Substitutions in a helical minibinder against a sortase

The surface the binder covered was a stretch of helices and adjoining loops, where basic and acidic side chains sat among small aromatic and aliphatic patches. The target was a protein annotated as a sortase, from the FCB group of bacteria, and its sequence may represent just one domain.

Target sequence: MRLYHSSSVVVERPDLDHSRKYLDFGRGFYLTSILEQAQRYGDRFKRRGKDAWLNAYEFSYDETEWNVLRFDAYDKAWLDFISKCRAGEDDSNYDLVIGGIANDRVFLTLDRYLTGEITLSEALGLLEFVTPNIQYCVRSEEMLHRCLTYVESERL

Starting binder, 77 residues: MTEEEKEDKKDLKELKKKFKKLKKLFDKNEGDEDEMAEVKMKTQRLVNKLVRNGRGDKKFFKEVVKLLREVDQELRQ

Folding the sequences together gives this model.
């Protein structure tokens, strides 16, 4: 499948040293299948006076070979996992995490829950019908090297 | 003052310190992104703990959570 990653540099050989820690799914190389979303993320580098590159890859893996975690909704399991990752308390060994990242609507609901304005049950009810903004977080160097093949980069 | 109240007071003081540091890093436009990510994580841990206790300044916690969201958006790839 085709996946995209925006950066201030061309990333022909992704590695975990170029990733940020403590994001929604922890430390990893984050990719999207949605070209327009990757372009919007890239625009932030231009606003800072930096080069902006859209990197494209082909991604293929055998699900039986890798430790994969998939979230299909913003549910309690998703919330528990991202809470641990963002607080630096994740001790899982997944190679790949696939699921929704927080967007503006999801963030507002989480903020209300975290500040005690609404209960956990109310927050999950508000998120029940939200279509997840799916991203792919590759969390292991071996998977990056074996399953993700560089295709091209385009300057944004 | 109970032992729990003493701990919360310490944590709130530390949260205010982390919040000020995180805001400075975020506003600088040239801050170390690794340092910003580390301070963000520690700030997130503290606010999670204090919100669970149900005590404290809800307005301030909303400000902290808003800054954490803005930093997350800045650090995303």
């Amino acid at each position: 499948m085709r996946l995209y990653h925006s950066s201030s540099v061309v990333v022909e050989r992704p590695d975990l040293d170029h990733s940020r820690k403590y994001l929604d799914f922890g430390r990893g190389f984050y990719l999207t299948s949605i070209l327009e979303q990757a372009q919007r993320y890239g625009d932030r580098f231009k606003r800072r006076g930096k080069d902006a590159w859209l990197n494209a890859y082909e991604f293929s893996y055998d699900e039986t070979e890798w430790n994969v975690l998939r979230f299909d909704a913003y549910d309690k399991a998703w919330l528990d996992f991202i809470s641990k990752c963002r607080a630096g308390e994740d001790d899982s060994n997944y190679d790949l995490v696939i699921g929704g990242i927080a967007n503006d609507r999801v963030f507002l609901t989480l903020d209300r829950y975290l500040t005690g304005e609404i209960t956990l049950s109310e927050a999950l009810g508000l998120l029940e019908f939200v279509t997840p903004n799916i991203q792919y977080c590759v969390r292991s160097e071996e998977m990056l090297h074996r399953c993700l093949t560089y295709v091209e980069s385009e300057r944004l | 003052m109970t032992e729990e109240e003493k701990e919360d007071k310490k944590d709130l003081k530390e949260l205010k310190k982390k919040f000020k540091k995180l805001k400075k890093l975020f506003d600088k436009n040239e801050g170390d992104e690794d340092e910003m990510a580390e301070v963000k994580m520690k700030t997130q841990r503290l606010v999670n703990k204090l919100v669970r206790n149900g005590r404290g300044d809800k307005k301030f916690f909303k400000e902290v959570v808003k800054l954490l969201r803005e930093v997350d958006q800045e650090l995303r790839q």

All structures were computed, and every gain, loss or tie in binding was likewise calculated rather than measured. Each round made one or two substitutions in the running best and was compared with it. Below, target residues are always marked as such, and all others belong to the binder.

1. E38D shortened a helix 2 glutamate that hydrogen-bonded to target Y22. According to the structural model, binding was essentially unaffected. The aspartate formed a salt bridge with target K21 instead, while E74 lost a backbone hydrogen bond to target R44. One polar contact seemed to have been traded for another, and the starting design remained the running best.

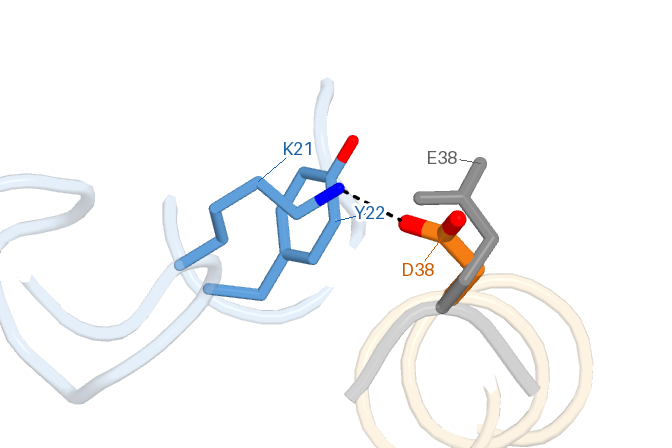
Close-up of E38D with target K21 and Y22, showing the old side chain in gray, the new one in orange and target residues in blue. Here and below, any dashes link polar atoms that lie close in one sampled model; the text follows the consensus of the predictions, so the two can differ.

2. V65K replaced a helix 3 valine that packed against target D111. Predicted binding improved greatly, and this variant became the running best. The lysine made a salt bridge to target D111, and the backbones of F26 and K28 gained hydrogen bonds to target R48, although K40 and Q44 lost theirs to target Y22 and R86. A side chain larger than valine may have engaged the aspartate better, but with so many changes the charge could not be given sole credit.

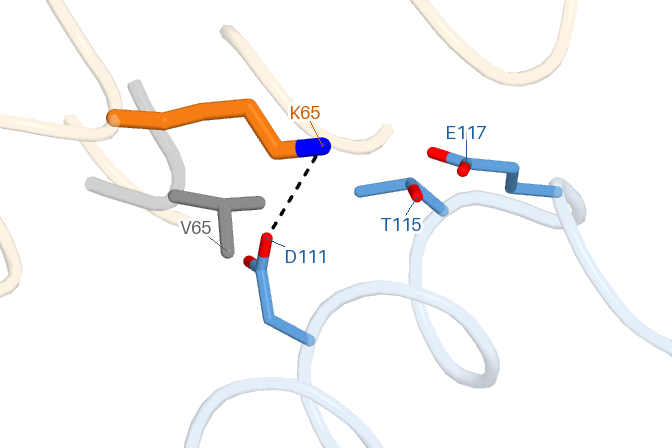
Close-up of V65K with target D111, T115 and E117.

3. L75Y changed a helix 3 leucine that lay against target R20 and hydrogen-bonded to it through the backbone. The variant's predicted affinity came out far behind the running best. No reliable bound arrangement emerged, so there were no new contacts to read. Perhaps the larger, stiffer ring did not fit the leucine's space.

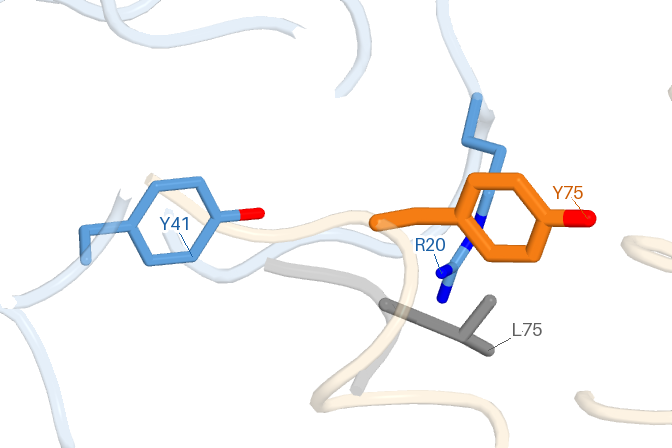
Close-up of L75Y with target R20 and Y41.

4. N29G+R76K altered two loop residues. N29 only grazed target R48, whereas R76 bridged to target D24, packed on target Y41, hydrogen-bonded to the backbone of target A102 and sat near the like-charged target R86. Taken as a pair, they appeared to favor binding in the model, and both were carried forward. The binder shifted: G29 made no lasting contact, K76 made a backbone hydrogen bond to target R44, E33 bridged to target R48, and K40 regained its bond to the backbone of target Y22. The new seating may explain the gain, but neither substitution was isolated.

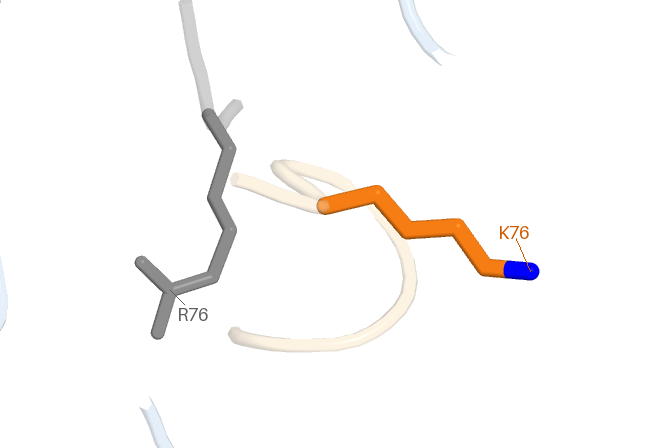
Close-up of R76K, with the old binder laid onto the new pose and no target residue near enough to be drawn.

5. V39L enlarged a helix 2 residue that had no consistent contact with the target. All told, the variant was predicted to bind much more weakly. The leucine made no lasting contact either, but neighboring K40 lost its hydrogen bond to target Y22. Extra bulk might have disturbed the binder's own packing; the contacts alone did not account for so large a drop.

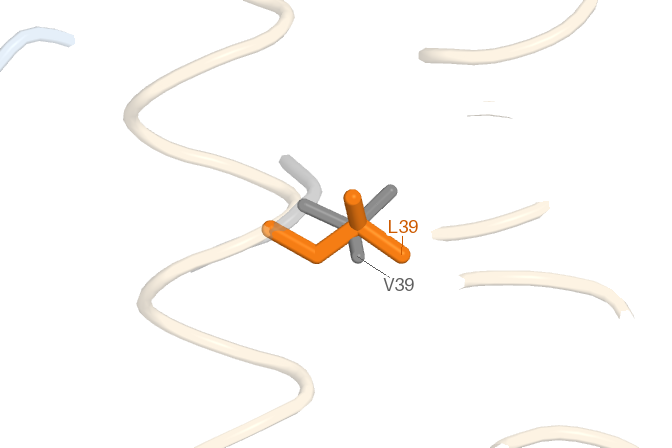
Close-up of V39L, with no target residue near enough to be drawn.

6. M41L replaced the helix 2 methionine resting on target Y22 and A87. According to the structural model, it decreased binding sharply. Leucine touched the same two residues, but the binder moved, K40 let go of target Y22 and R86, and E33 lost a salt bridge to target R44. New contacts from E38 and R52 did not compensate. This patch probably suited a flexible, unbranched chain better than a branched one.

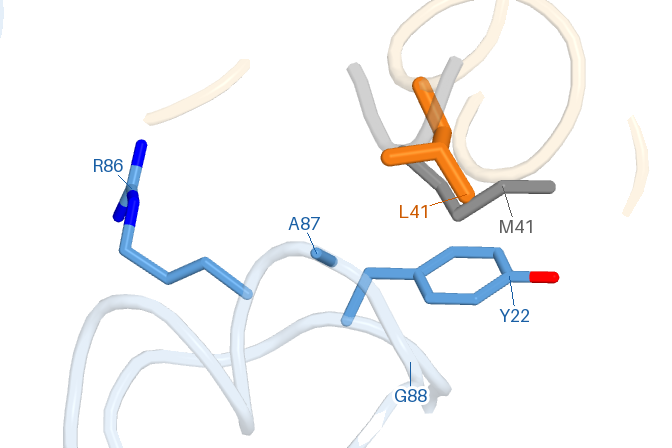
Close-up of M41L with target Y22, R86, A87 and G88.

7. E38L+E74D changed two glutamates that by then only brushed target Y22 and R48, respectively. Predicted binding was much reduced, and the model could not place the binder with confidence. Losing a charge near the basic target loop or shortening the acid near target R48 might have mattered, but such faint contacts explained little.

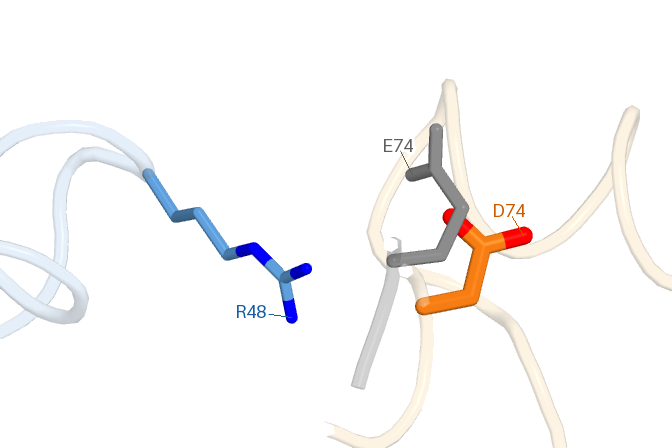
Close-up of E74D with target R48.

8. K76E reversed the charge of the loop lysine whose backbone hydrogen-bonded to target R44. Its computed affinity fell well short of the running best. The glutamate merely skimmed target Y41, R44 and I101, and the binder shifted, losing the K40 contacts and the Q44 hydrogen bond to target R86. An acid here may have been unwelcome near target D24, although the damage showed largely along helix 2.

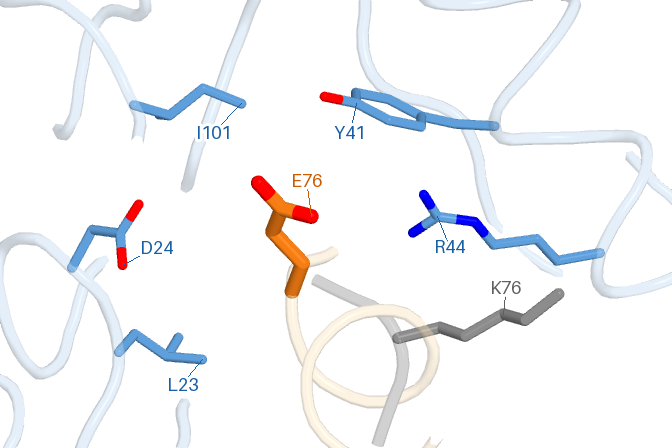
Close-up of K76E, with the old binder laid onto the new pose, and target L23, D24, Y41, R44 and I101.

9. Q44M+K62E replaced a helix 2 glutamine, which hydrogen-bonded to target R86 and packed on target R86 and A87, and a helix 3 lysine lying on target T115. Together they appeared to disfavor binding strongly in the model, leaving no dependable docking. Methionine could not reproduce the amide's hydrogen bonding, and E62 might have been repelled by target E117. Either could have been responsible.

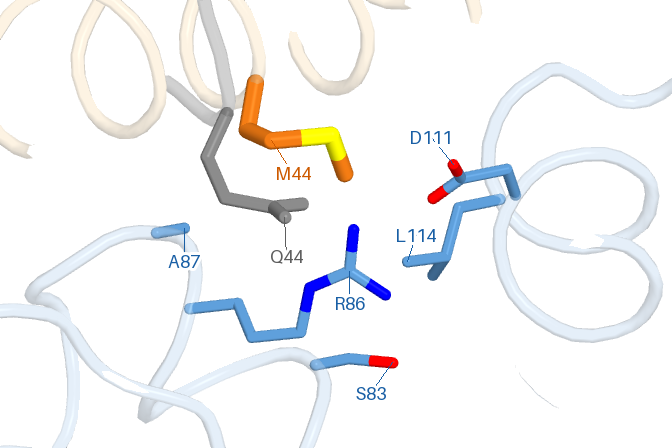
Close-up of Q44M with target S83, R86, A87, D111 and L114.

10. F26I changed a helix 1 phenylalanine in marginal contact with target R48. The variant was expected to bind far more weakly. Isoleucine was just as peripheral, yet the binder shifted and E33 lost its salt bridges to target R44 and R48. The phenyl ring may have helped position the start of helix 2 from within the binder.

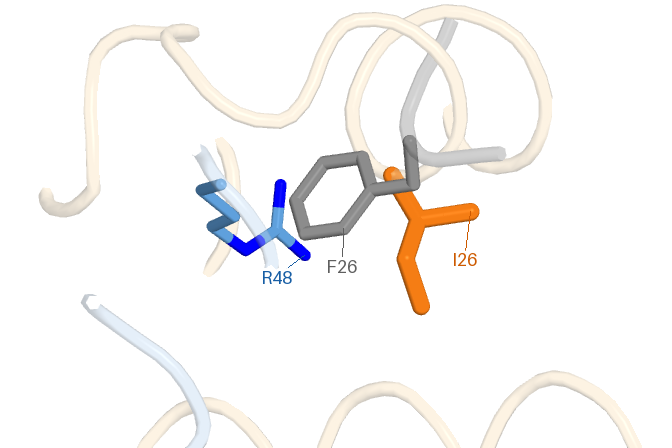
Close-up of F26I with target R48.

11. R69D replaced a helix 3 arginine that packed on target L108 and formed a salt bridge with target D111. According to the structural model, it decreased binding. The aspartate lost both contacts and put a negative charge beside target D111, so attraction had most likely become repulsion.

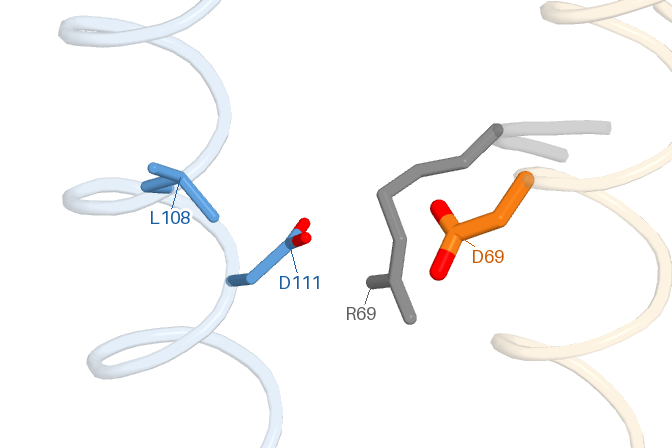
Close-up of R69D with target L108 and D111.

12. E33P replaced the helix 2 glutamate bridging target R44 and R48. Predicted binding dropped steeply. Proline only packed on target R20, and in the shifted complex K40 and Q44 lost their hydrogen bonds to target Y22 and R86. The arginines had lost an acidic partner, which seemed the simplest explanation, though proline could also have constrained the backbone.

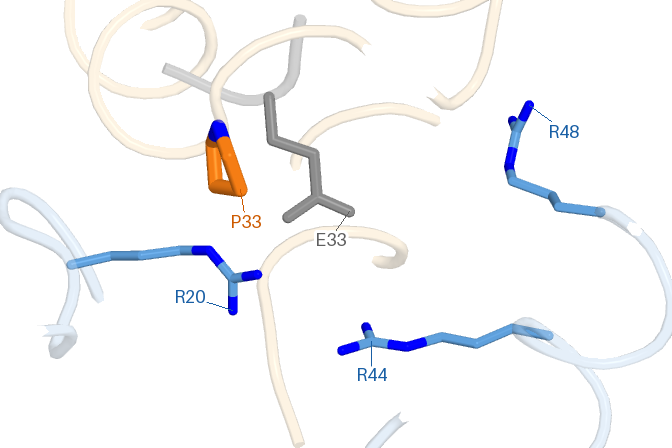
Close-up of E33P with target R20, R44 and R48.

13. K65I replaced the lysine that both packed against target D111 and formed a salt bridge with it. Its predicted affinity came out ahead, making it the running best. Isoleucine kept the packing without the bridge, while R69 lost contact with target L108. The charge was evidently dispensable, perhaps because R69 already paired with target D111. Both lysine and isoleucine outdid valine, suggesting that the position rewarded a somewhat larger packing surface.

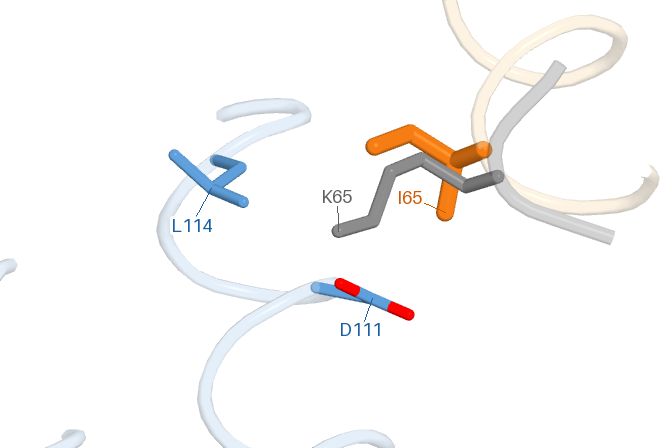
Close-up of K65I with target D111 and L114.

14. D72R+K76R replaced a helix 3 aspartate bridged to target R86 and a lysine now hardly touching target R44. As a pair, they appeared to disfavor binding in the model. Both arginines packed on target F107, with R72 bridging to target D111 and R76 to target D104. However, target R86 lost its acidic partner and its hydrogen bond from Q44, and K40 released target Y22. The new bridges seemed worth less than the contacts they displaced.

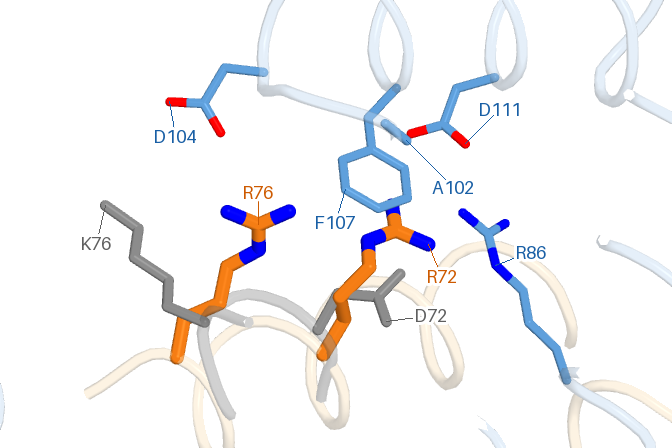
Close-up of D72R+K76R with target R86, A102, D104, F107 and D111.

15. D72A+Q77E removed the same bridge to target R86 and changed the terminal glutamine, which had no persistent target contact. All told, the variant was predicted to bind much more weakly. E77 gained a salt bridge to target R48, but A72 made no lasting contact, the K40 and Q44 hydrogen bonds disappeared, and I65 left target D111. This again pointed to D72, although it was never changed alone.

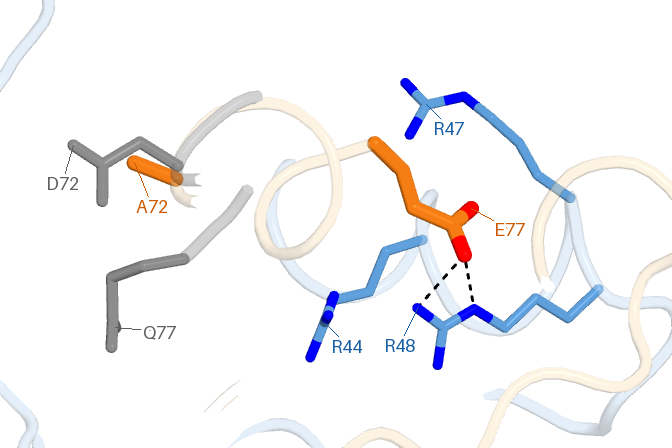
Close-up of D72A+Q77E, with the old binder laid onto the new pose, and target R44, R47 and R48.

16. F26Y+Q44S changed the phenylalanine at the fringe of target R48 and the glutamine hydrogen-bonded to target R86. According to the structural model, binding decreased greatly. Y26 stayed peripheral, and S44 still packed on target R86 and A87 but lacked the hydrogen bond. Serine was probably too short to make it, though the added hydroxyl at position 26 could also have contributed.

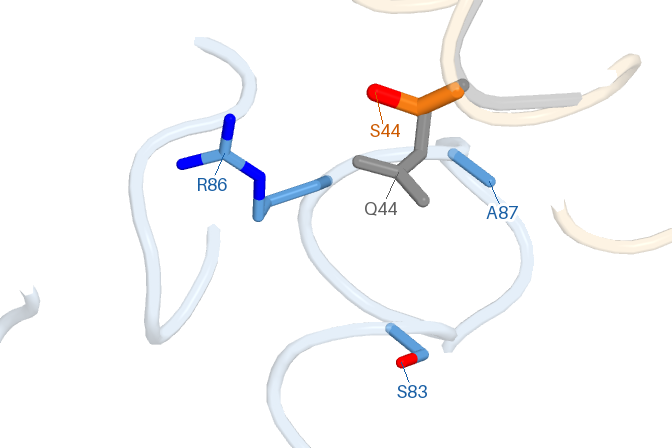
Close-up of Q44S with target S83, R86 and A87.

The best design overall came from round 13 and carried N29G+V65I+R76K relative to the start. It was predicted to bind far better than the starting binder, with a confidently modelled interface.

Final binder: MTEEEKEDKKDLKELKKKFKKLKKLFDKGEGDEDEMAEVKMKTQRLVNKLVRNGRGDKKFFKEVIKLLREVDQELKQ

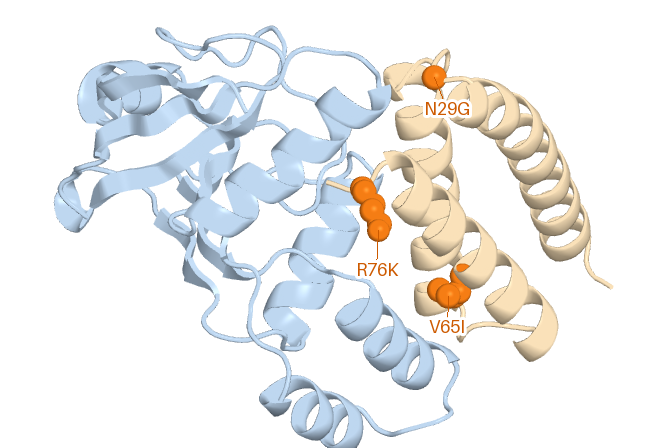
The whole final complex, with the target in pale blue, the binder in pale orange and side chains that differ from the start as orange spheres.

The predictions favored an interface carried by helices 2 and 3. Target R86 was best served by an amide at binder position 44 and an acid at 72, although the evidence for both came from paired substitutions. Methionine at 41 suited target Y22 and A87, flanked by K40 and R45 hydrogen-bonding to the target backbone. Glutamate at 33 met the basic patch, finally bridging target R20 and R44. Around target D111, the preference was for arginine at 69 and isoleucine at 65, with F61 and K62 covering the nearby target L114 and T115. N48, R55 and Q73 added hydrogen bonds but went untested.

The predictions also favored keeping F26, V39 and L75, and accepted G29 together with K76. They argued against acids at 69 or 76, proline at 33, leucine at 39 or 41 and tyrosine at 75, and against gaining peripheral salt bridges at the expense of the contacts around target R86.